A binder for this site on bacterial ribose 5-phosphate isomerase B has to cover two kinds of surface at once: a helical face rich in arginine and lysine, and neighboring loops that mix valines with histidines and charged side chains. It must bury the nonpolar parts while giving the polar groups partners to replace the water they lose. Every binding effect here is a prediction, obtained by evaluating computer-built interfaces, and no structure or outcome is measured.

Target sequence: MIFIASDHAGLNIKRVATKYCKEHNIEFKDLGVHVSDSVDYPDMAETLCQEMLKDIDNSIGILICGSGIGMSIAANRHRAIRAALCFDPYTAAVARKHNNANVLCLGERVIGVGVAEAVIEVFLNEAFEGDRHTIRVEKLTNIKD

Starting design, an 82-residue minibinder: SAEEALAKLIEARFDEVYELYAQRISAIHDRVQANPGDEALKARFKRIQALLDKIYKEYEQDPEAFYANYEKYRALAEEFSQ

This is the structural model for those sequences.
Amino acid sequence: MIFIASDHAGLNIKRVATKYCKEHNIEFKDLGVHVSDSVDYPDMAETLCQEMLKDIDNSIGILICGSGIGMSIAANRHRAIRAALCFDPYTAAVARKHNNANVLCLGERVIGVGVAEAVIEVFLNEAFEGDRHTIRVEKLTNIKD
Amino acid sequence: SAEEALAKLIEARFDEVYELYAQRISAIHDRVQANPGDEALKARFKRIQALLDKIYKEYEQDPEAFYANYEKYRALAEEFSQ
């Protein structure tokens, strides 16, 4: 399942993501912000993460705000979440291939919608390579306070 | 087909309107955050949010109804540029 959320600064890229999923017959849920909502980016990140945690191994998230930074920080509070702030197809590919990222974070004020579409396509279609990267991801998961 | 061509045109018109409103919403949101005591600005923010929500729902339920109102919605977006 693909979960998609933004704050009010990320509405354009959120629509790029939902439109991409519709055009490719990819099942998704748009969790908001819905345009009448009055919530901040940490609330939206938490909502998305909680949906993902119901079935973490089969869930991918997309979070958009102005810079993407806050979304990344908020989502990474969850041990089972690996949120990657991406800027281009290269960072999206590496996030998937090497880091097994399960949440894509984007900044609407940082990248244009054309770059965002390319990044979304790469992130949703790249697979984790495993191999030597598996142990490193396990080390990330097992970091304690 | 003519049906496919019309659907693509309507979608393109909706994309244009959505982008205009989203840009205005983001800009007004920044102003609200910078001016927390400005109740008129907060009301303006709520109005444009409600308008985009209405337009989006209209497009999803009845694309041709949206298309009939396209120019009006585009003109209304300009009223929120200030």

Helix 1 of the binder runs from E11, beside target K19, to D30, beside target R109. Helix 2 meets target H8, V35 and K22. Each mutant is made from the working design, the best-ranked sequence so far, and compared with it. Residues belong to the binder unless marked as the target's.

Seemingly, the F14W mutant's predicted affinity for the target is far lower than that of the working design. F14, on helix 1, lies against target R15, whose flat guanidinium group and long aliphatic stem suit an aromatic neighbor. With tryptophan, the binder cannot be placed reliably, so the idea that the indole is too large remains an inference. F14 stays.

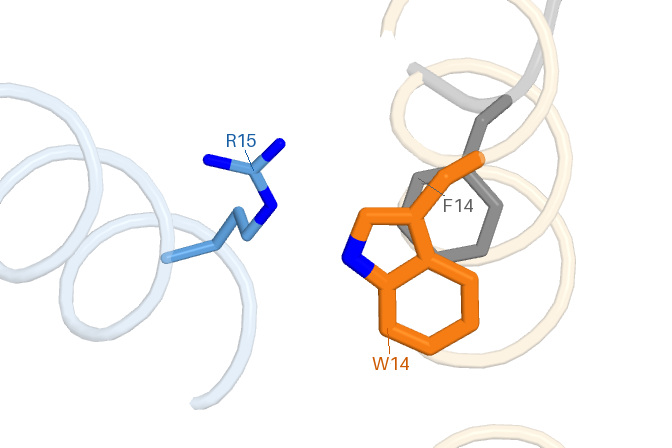
F14W beside target R15, with the old side chain in gray, the new one in orange and target residues in blue. In every panel, a dashed line is a polar contact in that particular model; the description keeps to bonds found in a majority of the models.

Predicted outcome of F14E with I25H: destabilizes the complex. E14 replaces the ring's packing with a salt bridge to target R15, and H25, farther along helix 1, touches target H8 and L11 as isoleucine does. Y56 gains contact with target R15, but Y18 and Q49 lose their hydrogen bonds and E60 its salt bridge. The new charge pair may not repay those losses, and neither mutation is kept.

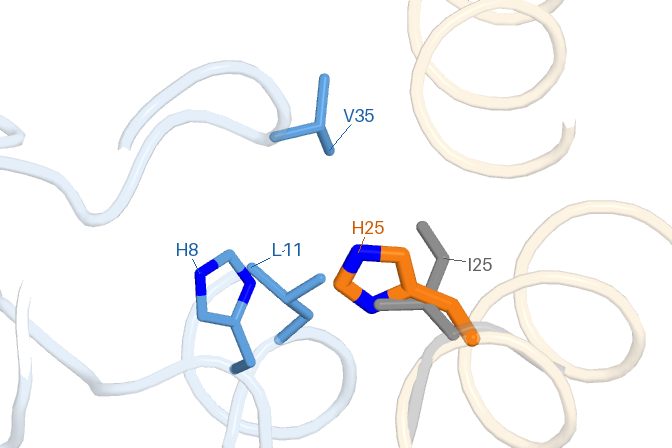
I25H with target H8, L11 and V35.

D53E probably improves binding in the model. This helix 2 position rests on target V35 before and after, and its charge is unchanged. An extra methylene might fit the valine more comfortably, but the contacts do not explain the gain. E53 enters the working design.

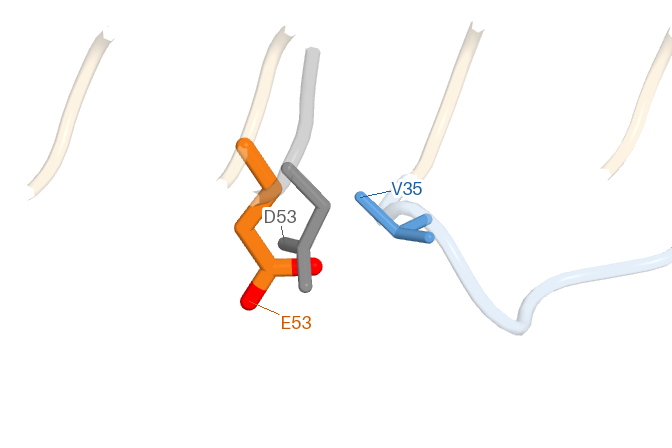
D53E next to target V35.

Computed interface for Q49V with E60Y: likely worse than that of the working design. On helix 2, Q49 hydrogen-bonds to target H8 and leans on target V35, whereas the short, nonpolar valine only grazes target V33. Y60 trades a salt bridge with target K22 for a hydrogen bond to target R15. The binder also shifts, gaining some contacts but separating E11 from target K19. Either mutation could be responsible, and both are dropped.

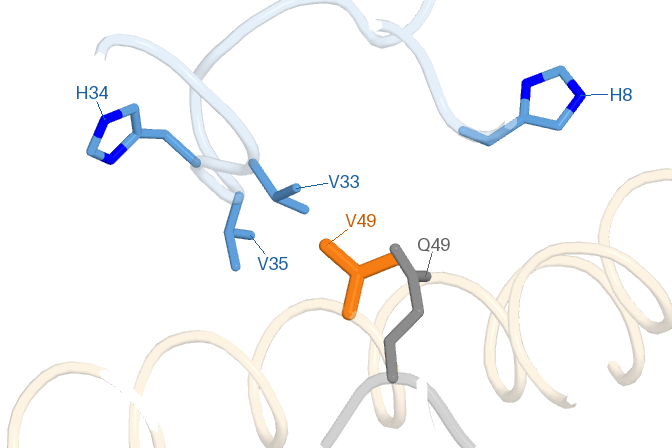
Q49V among target H8, V33, H34 and V35.

Upon Y18R, the complex is expected to form far less readily. Y18 sits one turn from F14 and also lies against target R15. The mutant yields no trustworthy bound structure, but replacing an aromatic partner of that arginine with another positive charge plausibly exchanges packing for repulsion. Y18 stays.

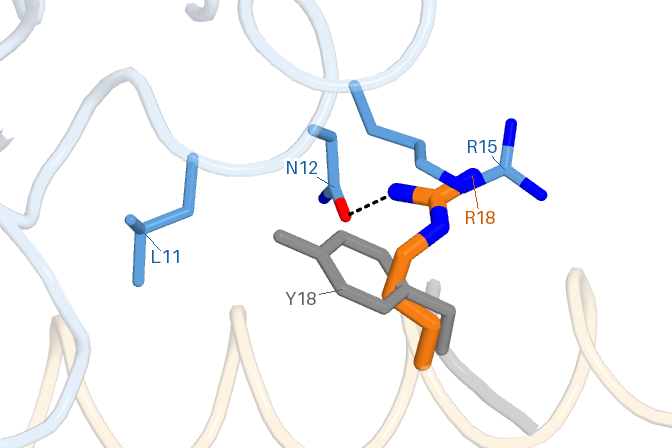
Y18R with target L11, N12 and R15.

With E11W and A50F, the binder is predicted to underperform the working design by a wide margin. E11 forms a salt bridge with target K19, although it also lies near the acidic target E23, while A50 on helix 2 just brushes target V35. The mutant's placement is too uncertain to read contacts from. Lost charge pairing or added bulk could be the cause, and neither mutation is retained.

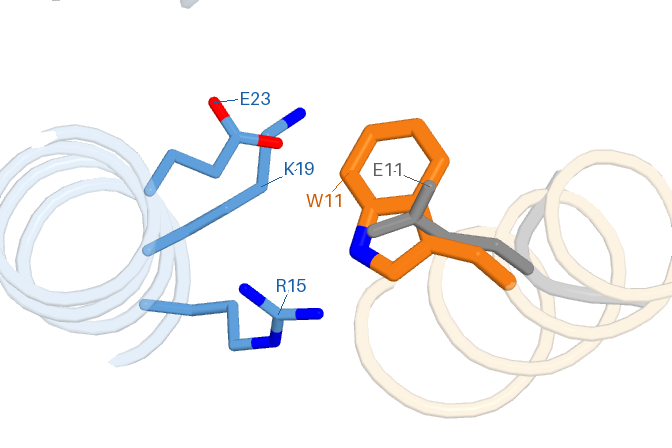
E11W near target R15, K19 and E23.

The mutant carrying E11Q and E60K appears to have lower modelled affinity than the working design. Neutral Q11 gives up the salt bridge and scarcely reaches target K19, and K60 puts a positive charge beside target K22, where glutamate supplies a negative one. Both mutations reduce complementarity to the basic helix, a likely reason for the decline. The glutamates remain.

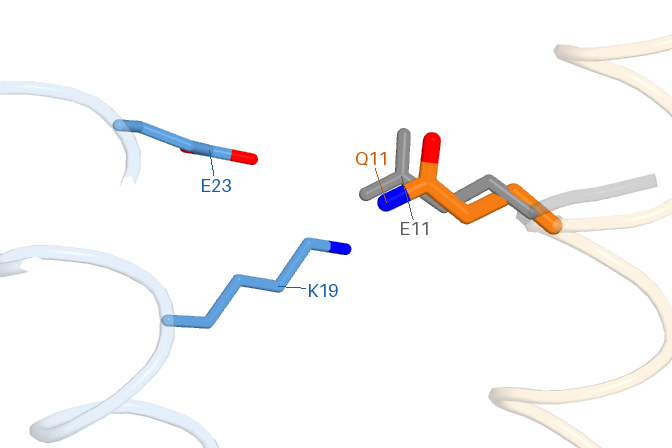
E11Q with target K19 and E23.

Modelled outcome of S26K: destabilizes the complex. S26, on helix 1, hydrogen-bonds to target R109, while lysine pairs with target E108 instead. A22 and H29 gain interactions, but the salt bridges from D30 to target R109 and from E11 to target K19 disappear. A long cation here seems to disturb more than it adds, so S26 stays.

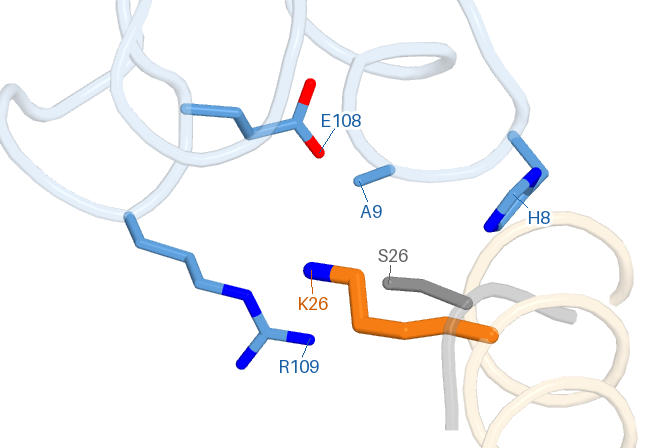
S26K among target H8, A9, E108 and R109.

Q23N together with H29S probably improves predicted binding. Both lie on helix 1. Q23 has no consistent partner, whereas the shorter N23 hydrogen-bonds to target N12, and S29 gives up most of the histidine's packing against target H8. A22 settles onto target L11, although E11 loses its salt bridge and E19 its packing against target N12. The new hydrogen bond, the smaller residue at 29 or both may help. The pair is carried forward.

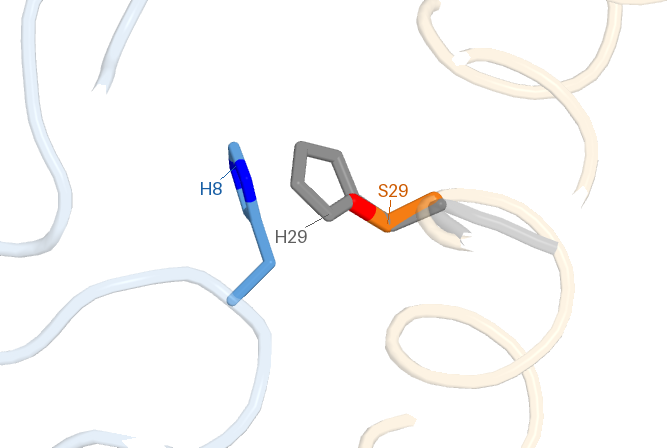
H29S beside target H8.

Predicted interface for D30Q with F45Y: likely far worse than that of the working design. Q30 cannot make the aspartate's salt bridge and hardly meets target R109. On helix 2, Y45 preserves the ring contact with target H8 and adds a hydrogen bond to it. The lost charge pair is the more obvious suspect, though the hydroxyl may carry a cost of its own. D30 and F45 remain.

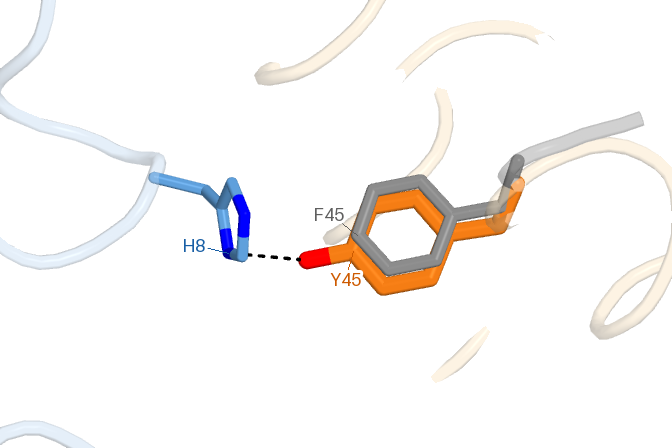
F45Y beside target H8.

Upon E19T and Q49H, the complex is predicted to form more readily. Position 19 on helix 1 only skims target N12 with either side chain. H49 leaves target H8, the glutamine's partner, and lies along target V33, H34 and V35. E53 now meets target H34 and hydrogen-bonds to the backbone of target V35, and E11 regains its salt bridge with target K19. Broader coverage of the loop may explain the gain, but the mutations are not separated. Both join the working design.

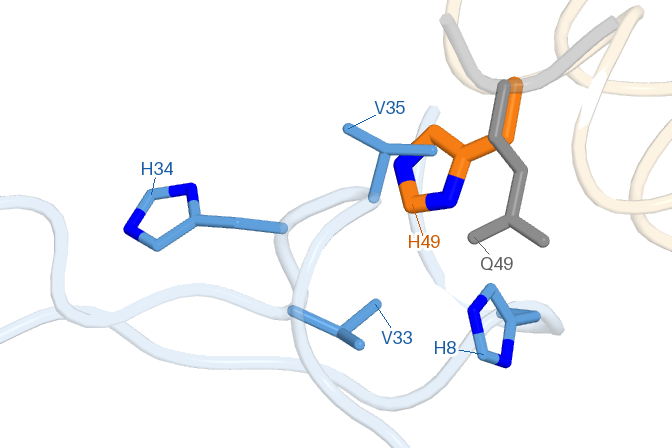
Q49H with target H8, V33, H34 and V35.

Assessed together, E11L and A22L give a binder that falls far short of the working design in the model. Leucine at 11 cannot pair with the charge of target K19. A22, on helix 1, already touches target L11 with just a methyl group, so a larger side chain may not fit. No dependable bound arrangement emerges to check either idea, and both mutations are discarded.

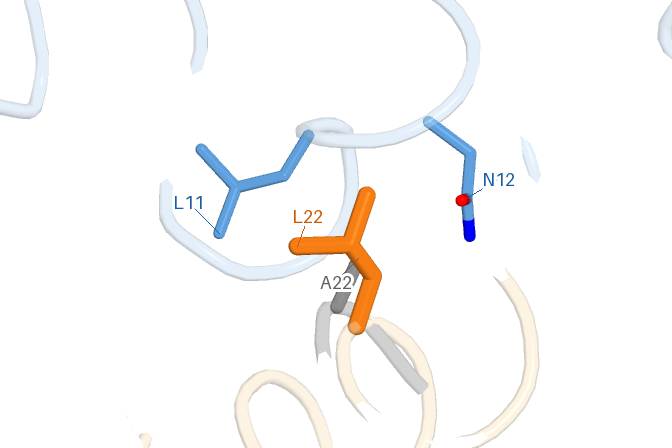
A22L near target L11 and N12.

Seemingly, the mutant with H49M and E53L has lower computed affinity than the working design. M49 keeps contact with target V35 but exchanges target V33 and H34 for target H8 and S36. L53 loses the glutamate's packing and its hydrogen bond to the backbone of target V35, retaining only a glancing contact with target H34. Despite its valines, this loop may be better served by side chains that can also hydrogen-bond. The working design is unchanged.

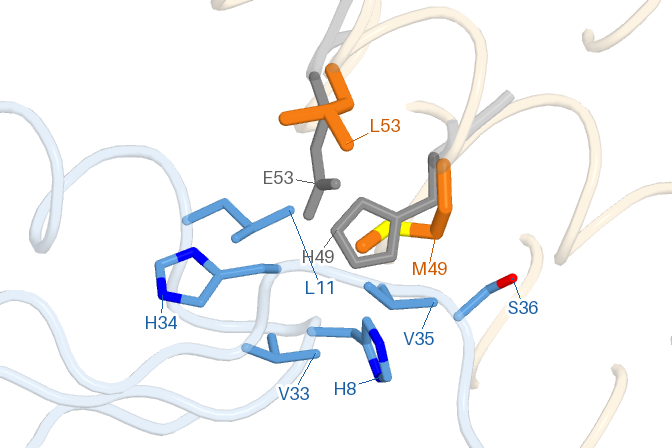
H49M and E53L with target H8, L11 and V33 through S36.

Expected outcome of F14A with T19S: a less stable complex. Alanine no longer reaches target R15, while S19, like threonine, is only marginally in touch with target N12. Helix 2 picks up contacts with target S36, but E53 lets go of target V35. Removal of the ring is the likelier cause, though it is not isolated here. F14 and T19 stay.

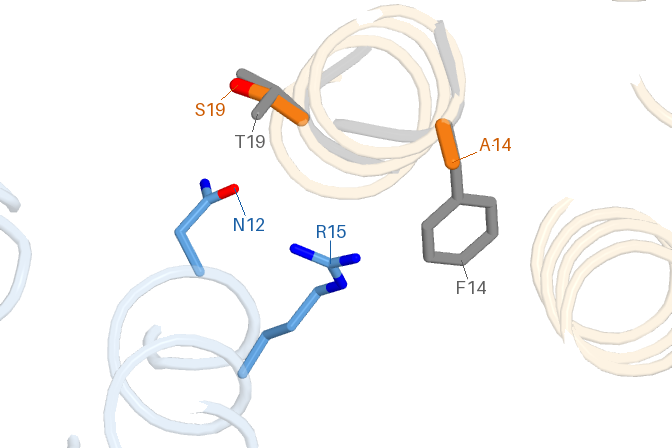
F14A and T19S with target N12 and R15.

S29G combined with H49Q probably improves binding, as modelled. G29 lightly touches target H8 and V39. The restored Q49 rests on target V35 and now hydrogen-bonds to the backbone of target S36. E53 loses its hold on target V35, but D30 gains a hydrogen bond to target H8, F45 reaches target V39, and K46 meets target V35. Removing the side chain at 29 may let these neighbors approach the loops, which would make the preference at 49 depend on context. Both mutations are carried forward.

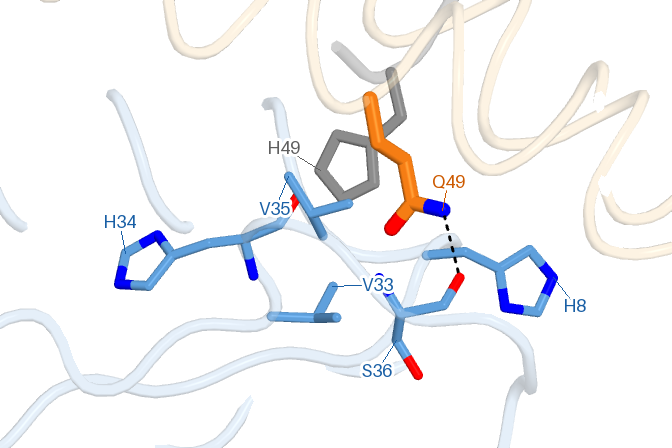
H49Q among target H8, V33, H34, V35 and S36.

Modelled interface for Q49Y: likely worse than that of the working design. Tyrosine spreads over target L11, V33 and V35 and hydrogen-bonds to the backbone of target V33 instead of target S36. Meanwhile K46 loses its salt bridge with target D37, and E53 comes off target H34. The large ring apparently makes its contacts at its neighbors' expense, and Q49 stays.

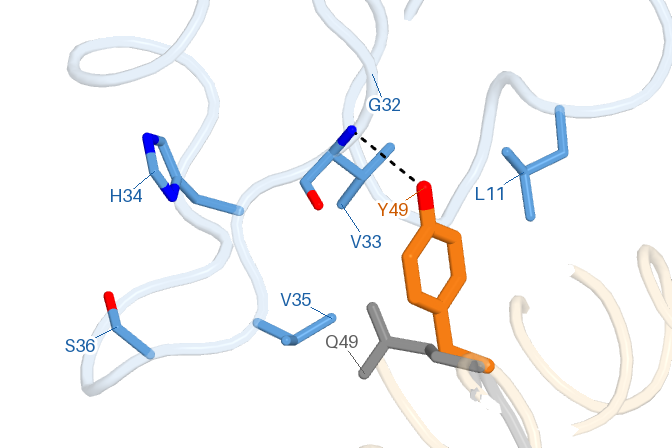
Q49Y with target L11 and G32 through S36.

Upon G29N, the complex is expected to form far less readily. Asparagine presses against target H8, while D30 loses its hydrogen bond to that histidine, F45 leaves target V39, and K46 leaves target V35. Q49 and E53 recover earlier contacts, evidently without compensating. This single mutation undoes the contacts that appear with glycine, supporting the inference that position 29 is best left without bulk. G29 stays.

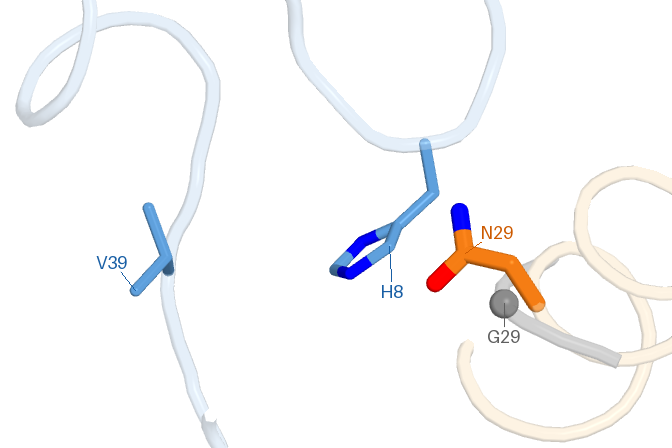
G29N beside target H8 and V39.

With F14R and K46N, the binder is computed to underperform the working design severely. R14 abandons the packing against target R15 and brings positive charge close to target K19. On helix 2, N46 loses the lysine's salt bridge with target D37 and most of its contact with target V35. The salt bridges from E11 to target K19 and from D15 to target R15 also break, suggesting damage to charge pairing on both helices. Neither mutation is kept.

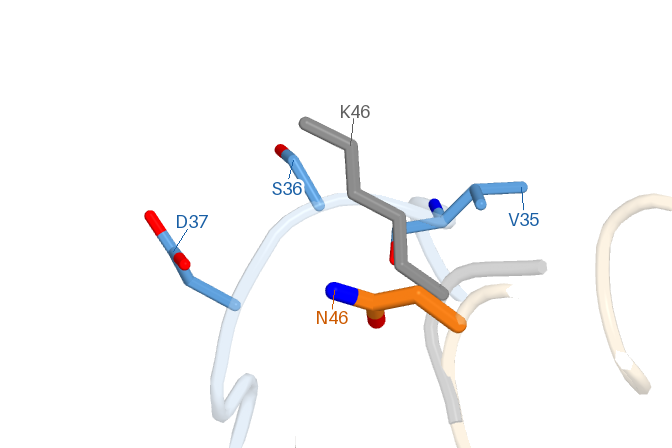
K46N with target V35, S36 and D37.

The best-ranked variant of the series carries E19T, Q23N, H29G and D53E, with position 49 back at its starting glutamine. It is predicted to bind far better than the starting design, and its interface is modelled with confidence.

Final sequence: SAEEALAKLIEARFDEVYTLYANRISAIGDRVQANPGDEALKARFKRIQALLEKIYKEYEQDPEAFYANYEKYRALAEEFSQ

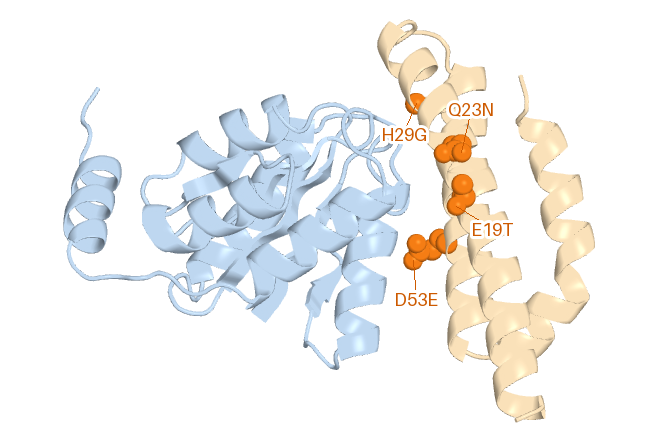
The whole final complex, with the target in pale blue, the binder in pale orange and the side chains that differ from the start as orange spheres.

The predictions favor a binder that answers this target's charges: E11 opposite target K19, D15 opposite target R15 and K19, E60 opposite target K22, D30 opposite target R109, and K46 opposite target D37. They also favor the aromatic rings of F14 and Y18 against target R15, with Y18, A22 and I25 covering target L11. Short polar side chains suit positions 23 and 26, where they hydrogen-bond to target N12 and R109, respectively.

At the loops, the preferred arrangement has glycine at 29, apparently leaving room for D30 to reach target H8 and for F45 to cover target H8, D37 and V39. Q33 also engages target V39. Glutamine or histidine suits position 49, depending on its surroundings, and glutamate ranks above aspartate at 53.

Single mutations argue most directly against tryptophan at 14, arginine at 18, lysine at 26, asparagine at 29 and tyrosine at 49. Paired mutations suggest, less firmly, avoiding removal of the interface acids or the ring at 14, added bulk at 22, and purely hydrophobic residues at 49 and 53. Overall, the predictions tend to favor side chains that fit in with the surrounding salt bridges and loop contacts over those that merely add a contact of their own.